The target is a molybdopterin oxidoreductase from Bacteroidota, possibly a single domain of it.

Target sequence: MHIGHYIELVHKGHQDLAEALRKVALHHVVEPDIVANCTMLATWSDQLVLDLQPFVDYYGEEKDREPDRMKSILFVKPRTGGMGLLRDLHDLWLMSNEAELCCLVLKMAAMGLGDEALLSACNTMEKQTKRQTAWLLTRIKSAAPQTLIAAE

Starting binder sequence: MSILEEVVENLDNAEKAEELFEEYLEENGVDSSEEAIKKFRNFYRSLLFFFFDDDDDDELFDEEEKEEILEYLQKFFDLAVEVFKKLEKQ

Folding the sequences together gives this model.
């Protein structure tokens, strides 16, 4: 079964999203709403990672890969100013959308498997991830006119 | 009741929440600049996304949820004071 691989993808996806949200908060300390909201959203991803751990343990490949390979990490270099914030929000939105899609794929597999506990976890994760995506989109909408028209 | 507790008790009233934020800034020696209010409005909109479903009643928050909301409000309010107080010194 390949479901374990996808559970690991979603699990890692939220680990990465939590880290990225915290990096964006650190890079934009003069934006108190960004700091507060990215920190809050990161804790949601942390909780989802914890919620998924039992399923990783049960369905996981068990063929542990060396953790020495890092995925390409967005936010390696701090971006500043309004344009920097807009680009960071854009990249966060992409990450959250990928997590949302992976969750949906996993949810469909859980339904086919008849695993009610996994399905329940996927429903919770889907709800939370949609809220993360929605906030990011709304904040992008708020930032775009000021950034792209007013400059700086 | 603290300003933040009053905001929690009035989560469905954006105008009241904004007035309470302005009062909090004033109590901390910070002017209610246009930029501070803009950041509050962005923050407040996200609060609604985070804690309200479309079909939920705001009176359905249990004690744990209220404490989470209070901590979230506290974080933003204190960060806003810190940021805008520094900007006024410049």
């Amino acid at each position: 079964m390949h479901i374990g691989h996808y559970i690991e993808l979603v699990h890692k996806g939220h680990q990465d999203l939590a880290e990225a949200l915290r990096k964006v908060a650190l890079h934009h300390v003069v934006e108190p709403d960004i700091v507060a909201n990215c920190t809050m959203l990161a804790t949601w991803s942390d909780q989802l990672v914890l919620d998924l751990q039992p399923f990783v343990d049960y369905y996981g490949e068990e063929k542990d890969r060396e953790p020495d390979r890092m995925k390409s990490i967005l936010f390696v270099k701090p971006r500043t100013g309004g344009m920097g914030l807009l680009r960071d929000l854009h990249d966060l939105w992409l990450m959250s959308n990928e997590a949302e899609l992976c969750c949906l794929v996993l949810k469909m597999a859980a339904m086919g498997l008849g695993d009610e506990a996994l399905l329940s976890a996927c429903n919770t994760m889907e709800k939370q991830t949609k809220r993360q995506t929605a906030w990011l989109l709304t904040r992008i909408k708020s930032a775009a006119p000021q950034t792209l028209i007013a400059a700086e | 009741m603290s300003i933040l507790e009053e905001v929690v008790e009035n989560l469905d009233n954006a105008e009241k929440a904004e007035e309470l934020f302005e009062e909090y800034l004033e109590e901390n020696g910070v002017d209610s600049s246009e930029e501070a209010i803009k950041k509050f409005r962005n923050f407040y909109r996200s609060l609604l996304f985070f804690f309200f479903d479309d079909d939920d009643d705001d009176e359905l928050f249990d004690e744990e949820e209220k404490e989470e909301i209070l901590e979230y409000l506290q974080k933003f309010f204190d960060l806003a004071v810190e940021v805008f107080k520094k900007l006024e010194k410049q």

All structures and binding outcomes below were computed, and none was measured in the laboratory.

## Candidate 1: Y72D

The first swap replaced Tyr72, on the binder's fourth helix, which hydrogen-bonded to target Asn37 and lay against that residue and Met40. The candidate ranked far lower, so the starting design remained the reference, the best design so far. No reliable bound arrangement emerged. A short, charged aspartate probably could not replace the ring's packing against methionine.

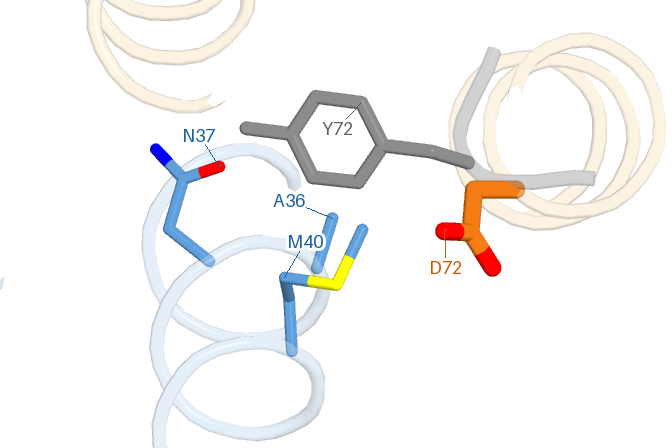
Y72D laid onto the earlier design's pose near target Ala36, Asn37 and Met40, with the old side chain gray, the new one orange and target residues blue. These views use one predicted model apiece and draw its polar contacts as dashes; some don't hold up in repeat predictions, and the text doesn't count them.

## Candidate 2: K39D

Lys39, on the binder's third helix, formed a salt bridge with target Glu31 and touched Pro32, but lay near the similarly charged Arg139. Swapping it for aspartate was predicted to be harmful. Asp39 touched Pro32 and hydrogen-bonded to the backbone of Asp33, yet placed a negative charge beside both Glu31 and Asp33. Repulsion from this acidic patch was the likely cost.

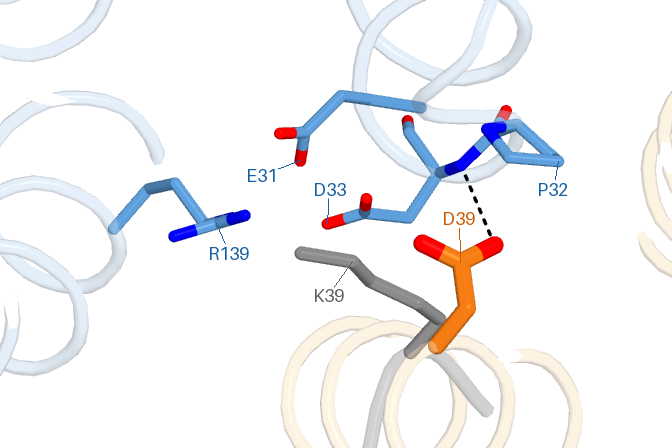
K39D beside target Glu31, Pro32, Asp33 and Arg139.

## Candidate 3: K39S

The same lysine, lying between target Glu31 and Arg139, was next swapped for serine. This candidate ranked higher and became the reference. Ser39 only grazed Pro32 and Asp33, while binder Val83 and Phe84 gained contact with Pro32. A small, neutral residue may have avoided charge conflicts and let the fourth helix settle closer, outweighing the lost salt bridge.

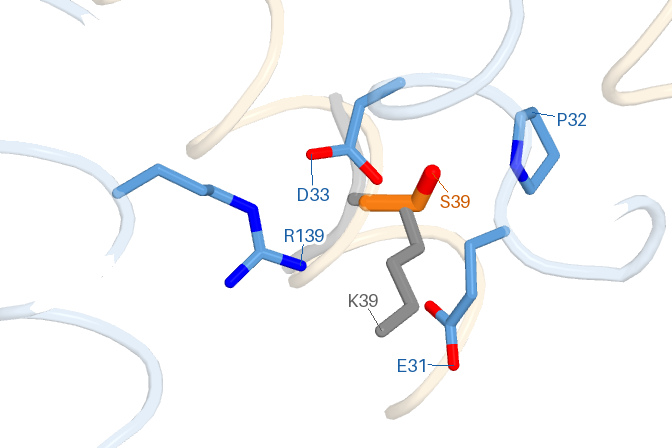
K39S beside target Glu31, Pro32, Asp33 and Arg139.

## Candidate 4: F50Q

Phe50, on the binder's third helix, nestled among target Asn37, Met40, Leu41, Trp44 and Trp135. With glutamine there, the modelled interface deteriorated. Gln50 retained only the Trp44 contact, and binder Ser46 lost its hydrogen bond to Asn37. A polar amide seemed a poor filling for this largely hydrophobic pocket.

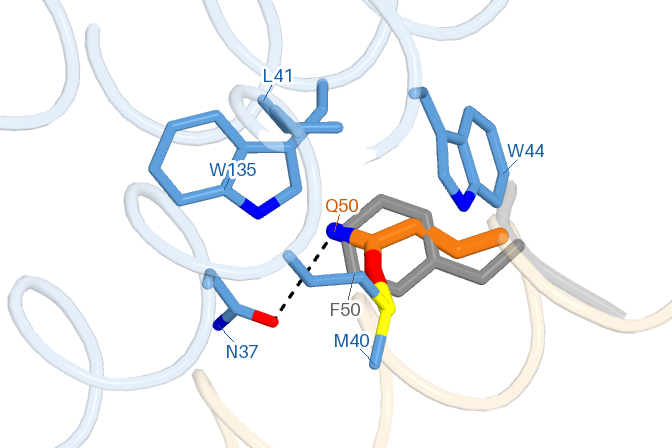
F50Q among target Asn37, Met40, Leu41, Trp44 and Trp135.

## Candidate 5: D53Q

This swap removed the charge of Asp53, a binder loop residue that formed a salt bridge with target Lys127. It was predicted to be harmless but brought no gain, and the reference was kept. Gln53 had no lasting contact with the target. The bridge probably contributed little, as is common for charge pairs exposed to water.

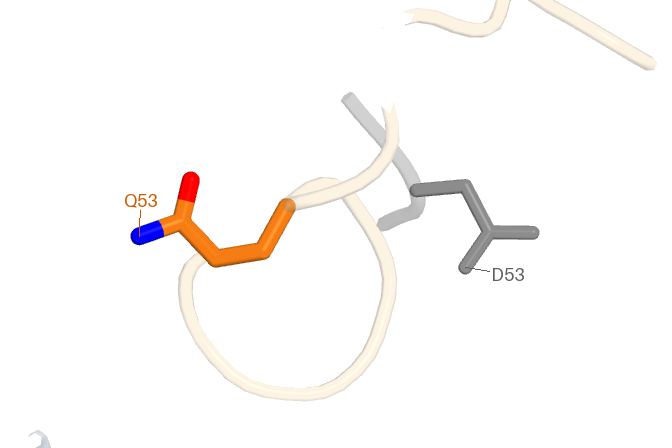
D53Q, with the old binder laid onto the new pose and no target residue close enough to be drawn.

## Candidate 6: V83L

Val83, late in the binder's fourth helix, rested on target Val30 and Pro32. The leucine candidate was predicted to bind more weakly. Leu83 reached the same residues, but binder Ala80 and Phe84 lost touch with Pro32. The longer side chain may have propped the helix away from the proline.

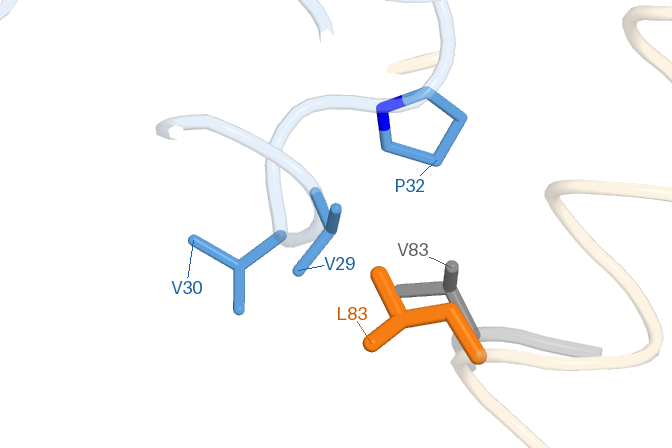
V83L near target Val29, Val30 and Pro32.

## Candidate 7: N42E

Glutamate replaced Asn42 of the binder's third helix, which touched target Asp33 and Arg139 and hydrogen-bonded to Ser142. The ranking was essentially unchanged, and the swap was not retained. Glu42 preserved these contacts while bringing its charge close to Asp33. Any repulsion there may have been offset by the nearby positive Arg139.

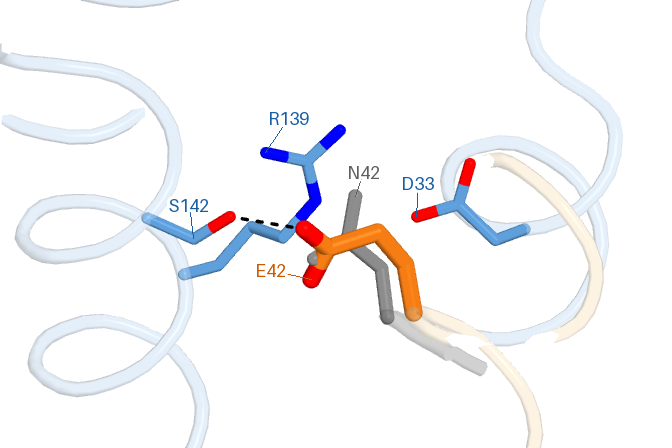
N42E near target Asp33, Arg139 and Ser142.

## Candidate 8: S39F

Binder Ser39, which only brushed target Pro32 and Asp33, was swapped for phenylalanine. The result was a large predicted loss, and the complex could not be modelled with confidence. A rigid, bulky ring probably did not fit a site that had accommodated flexible lysine and favored small serine.

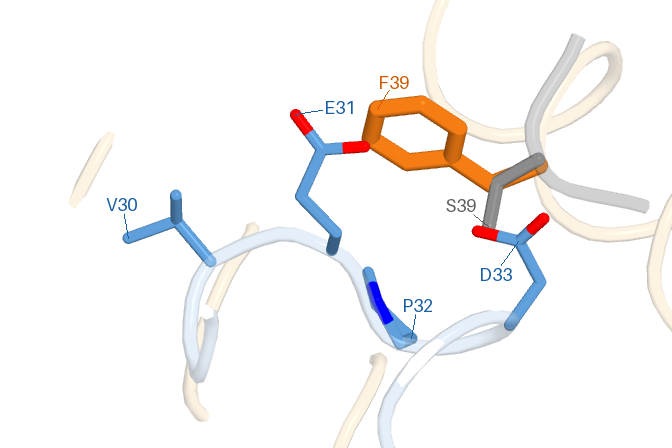
S39F near target Val30, Glu31, Pro32 and Asp33.

## Candidate 9: F76L

Phe76, on the binder's fourth helix, lay against target Pro32 and Asp33. Its leucine replacement ranked far lower, with no dependable placement on the target. Aromatic rings stack well against proline, and leucine, although hydrophobic, presumably lacked the necessary flat face.

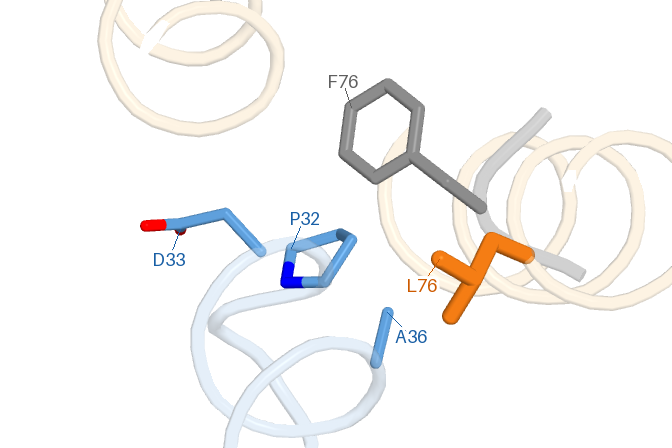
F76L laid onto the earlier design's pose near target Pro32, Asp33 and Ala36.

## Candidate 10: L79M

One helical turn along, binder Leu79 touched target Val35. Swapping it for methionine gave a predicted loss. Met79 reached Pro32 as well as Val35, so the contacts did not explain the result.

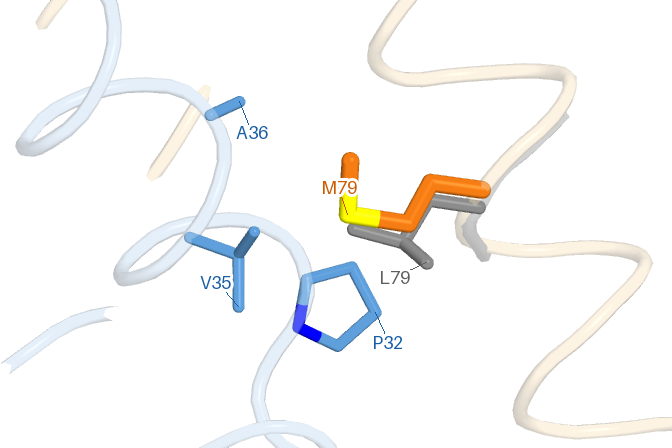
L79M near target Pro32, Val35 and Ala36.

## Candidate 11: F76M

Methionine was also tried in place of binder Phe76, the ring covering target Pro32 and Asp33. The modelled interface deteriorated sharply. Met76 lost both contacts and merely skimmed Ala36. Together with the leucine result, this suggested that the site needed the ring's shape as well as its hydrophobicity.

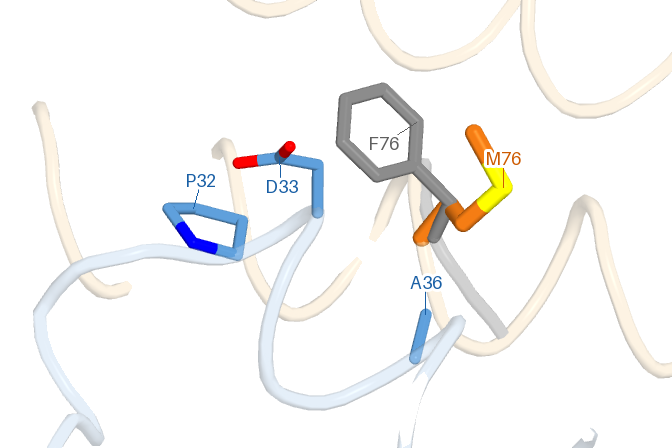
F76M near target Pro32, Asp33 and Ala36.

## Candidate 12: N42L

Binder Asn42, which touched target Asp33 and Arg139 and hydrogen-bonded to Ser142, was swapped for leucine. The candidate ranked about level with the reference, which stayed in place. Leu42 still touched Asp33 and Arg139, and binder Arg45 took over the bond to Ser142. Since glutamate was also tolerated, the chemistry at position 42 appeared to matter little.

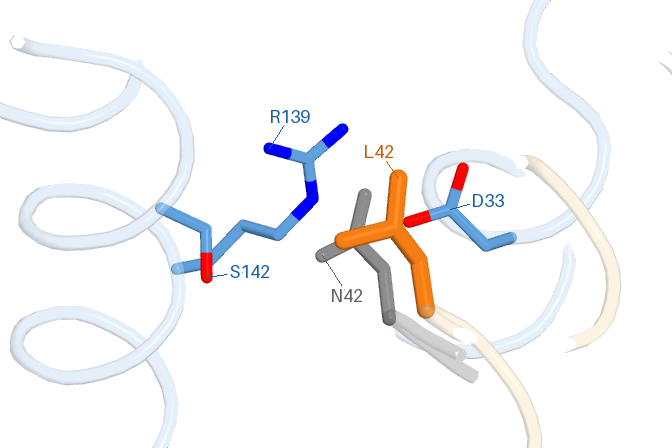
N42L near target Asp33, Arg139 and Ser142.

## Candidate 13: F50L

Leucine replaced binder Phe50 in the pocket formed by target Asn37, Met40, Leu41, Trp44 and Trp135. This swap was predicted to be harmful. Leu50 touched both tryptophans and made a backbone hydrogen bond to Arg131, but no longer reached Asn37, Met40 or Leu41. Like glutamine, it apparently failed to span the pocket.

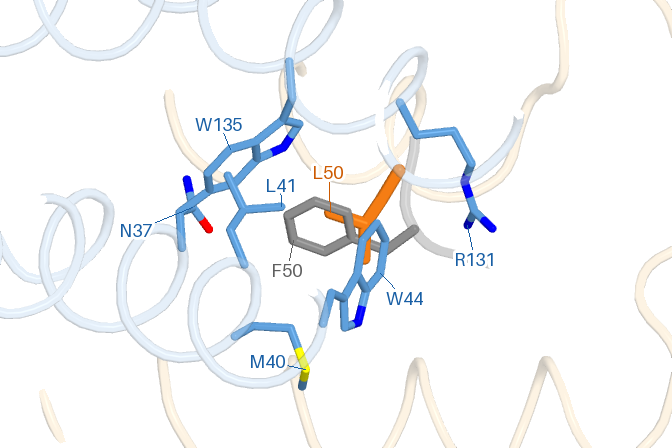
F50L among target Asn37, Met40, Leu41, Trp44, Arg131 and Trp135.

## Candidate 14: F49A

The neighboring binder residue, Phe49, lay across target Ala134, Trp135 and Thr138. Trimming it to alanine left the ranking about the same, and the swap was set aside. Ala49 made no persistent target contact, so the ring had evidently added little despite the surface it covered.

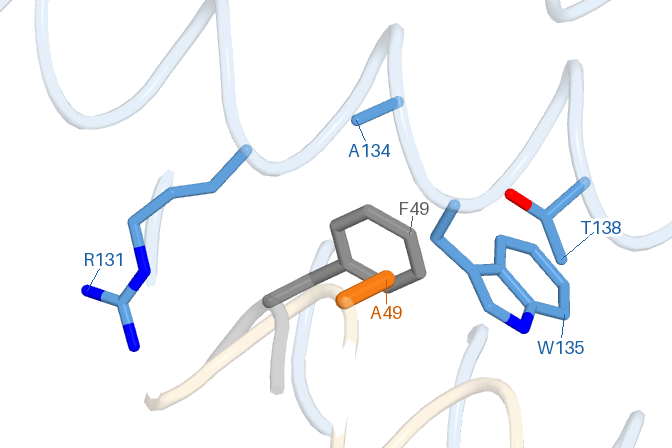
F49A near target Arg131, Ala134, Trp135 and Thr138.

## Candidate 15: F49R

Arginine was then substituted for the same phenylalanine, over target Ala134, Trp135 and Thr138. There was neither a clear predicted gain nor a loss, and the reference stood. Arg49 exchanged the ring's packing for a hydrogen bond to Thr138. Tolerance of both alanine and arginine suggested a permissive position at the rim of the interface.

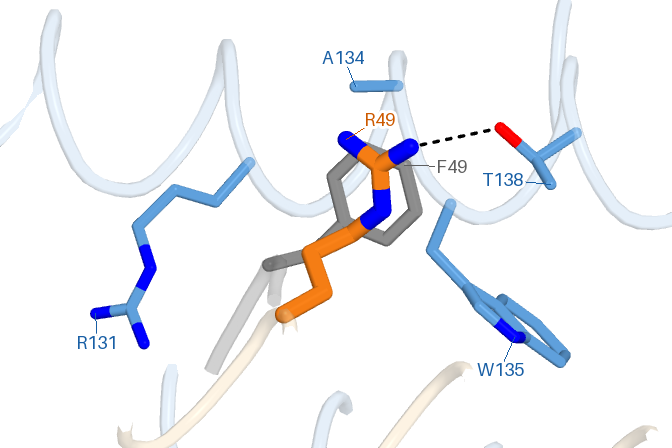
F49R near target Arg131, Ala134, Trp135 and Thr138.

## Candidate 16: Y72H

In the reference, binder Tyr72 hydrogen-bonded to target Asn37 and rested on Met40. With histidine in its place, the candidate was predicted to bind much more tightly and became the new reference, carrying K39S with it. His72 kept the hydrogen bond and fitted against Ala36, Asn37 and Met40, while the backbones of binder Phe49 and Phe50 bonded to Arg131. The smaller polar ring probably sat more snugly than tyrosine while providing packing that aspartate could not.

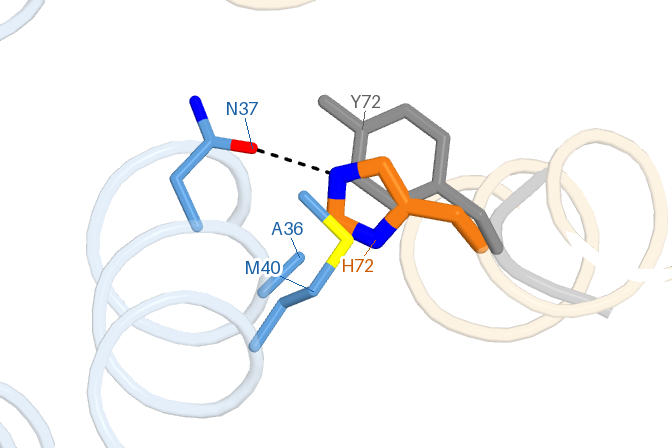
Y72H near target Ala36, Asn37 and Met40.

## Candidate 17: E65Q

Glu65, on the binder's fourth helix, had no stable contact with the target. Its swap to glutamine was predicted to be harmless, without improving on the reference. Gln65 likewise stayed clear of the target, which probably explained the indifference to its charge. The backbone bond from binder Phe49 to target Arg131 disappeared at no evident cost.

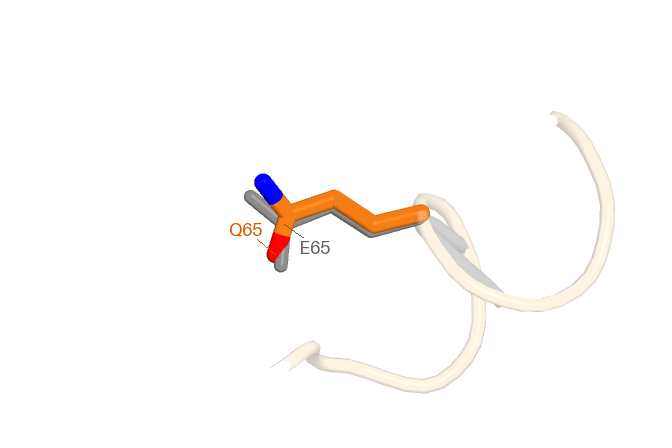
E65Q, with no target residue close enough to be drawn.

## What the predictions favor

The best design was candidate 16, combining K39S and Y72H. It ranked far higher than the starting design and had a confidently modelled interface.

Final binder sequence: MSILEEVVENLDNAEKAEELFEEYLEENGVDSSEEAIKSFRNFYRSLLFFFFDDDDDDELFDEEEKEEILEHLQKFFDLAVEVFKKLEKQ

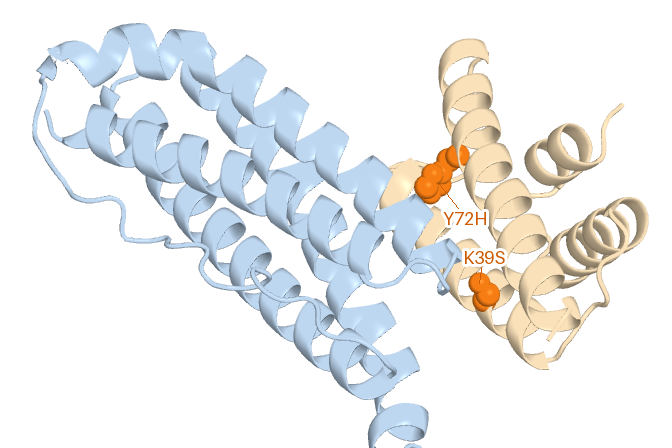
The final complex, with the target pale blue, the binder pale orange and the side chains that differ from the start shown as orange spheres.

Binder positions 50, 72 and 76 appeared to carry the interface. The predictions favored phenylalanine at 50 to fill the target pocket lined by Met40, Leu41, Trp44 and Trp135, and again at 76 to cover Pro32. At 72 they favored histidine, a compact ring able to hydrogen-bond to target Asn37 while lying against Ala36 and Met40. Around the target's Val30 to Val35 stretch, the preferred binder residues were a small, neutral serine at 39, leucine at 79 and valine at 83.

The changes to avoid, by these predictions, were removing the ring at 50, 72 or 76, placing a negative charge or a bulky ring at 39, and lengthening the side chain at 79 or 83. Binder positions 42, 49, 53 and 65 accepted every swap tried, and so appeared to offer the most freedom.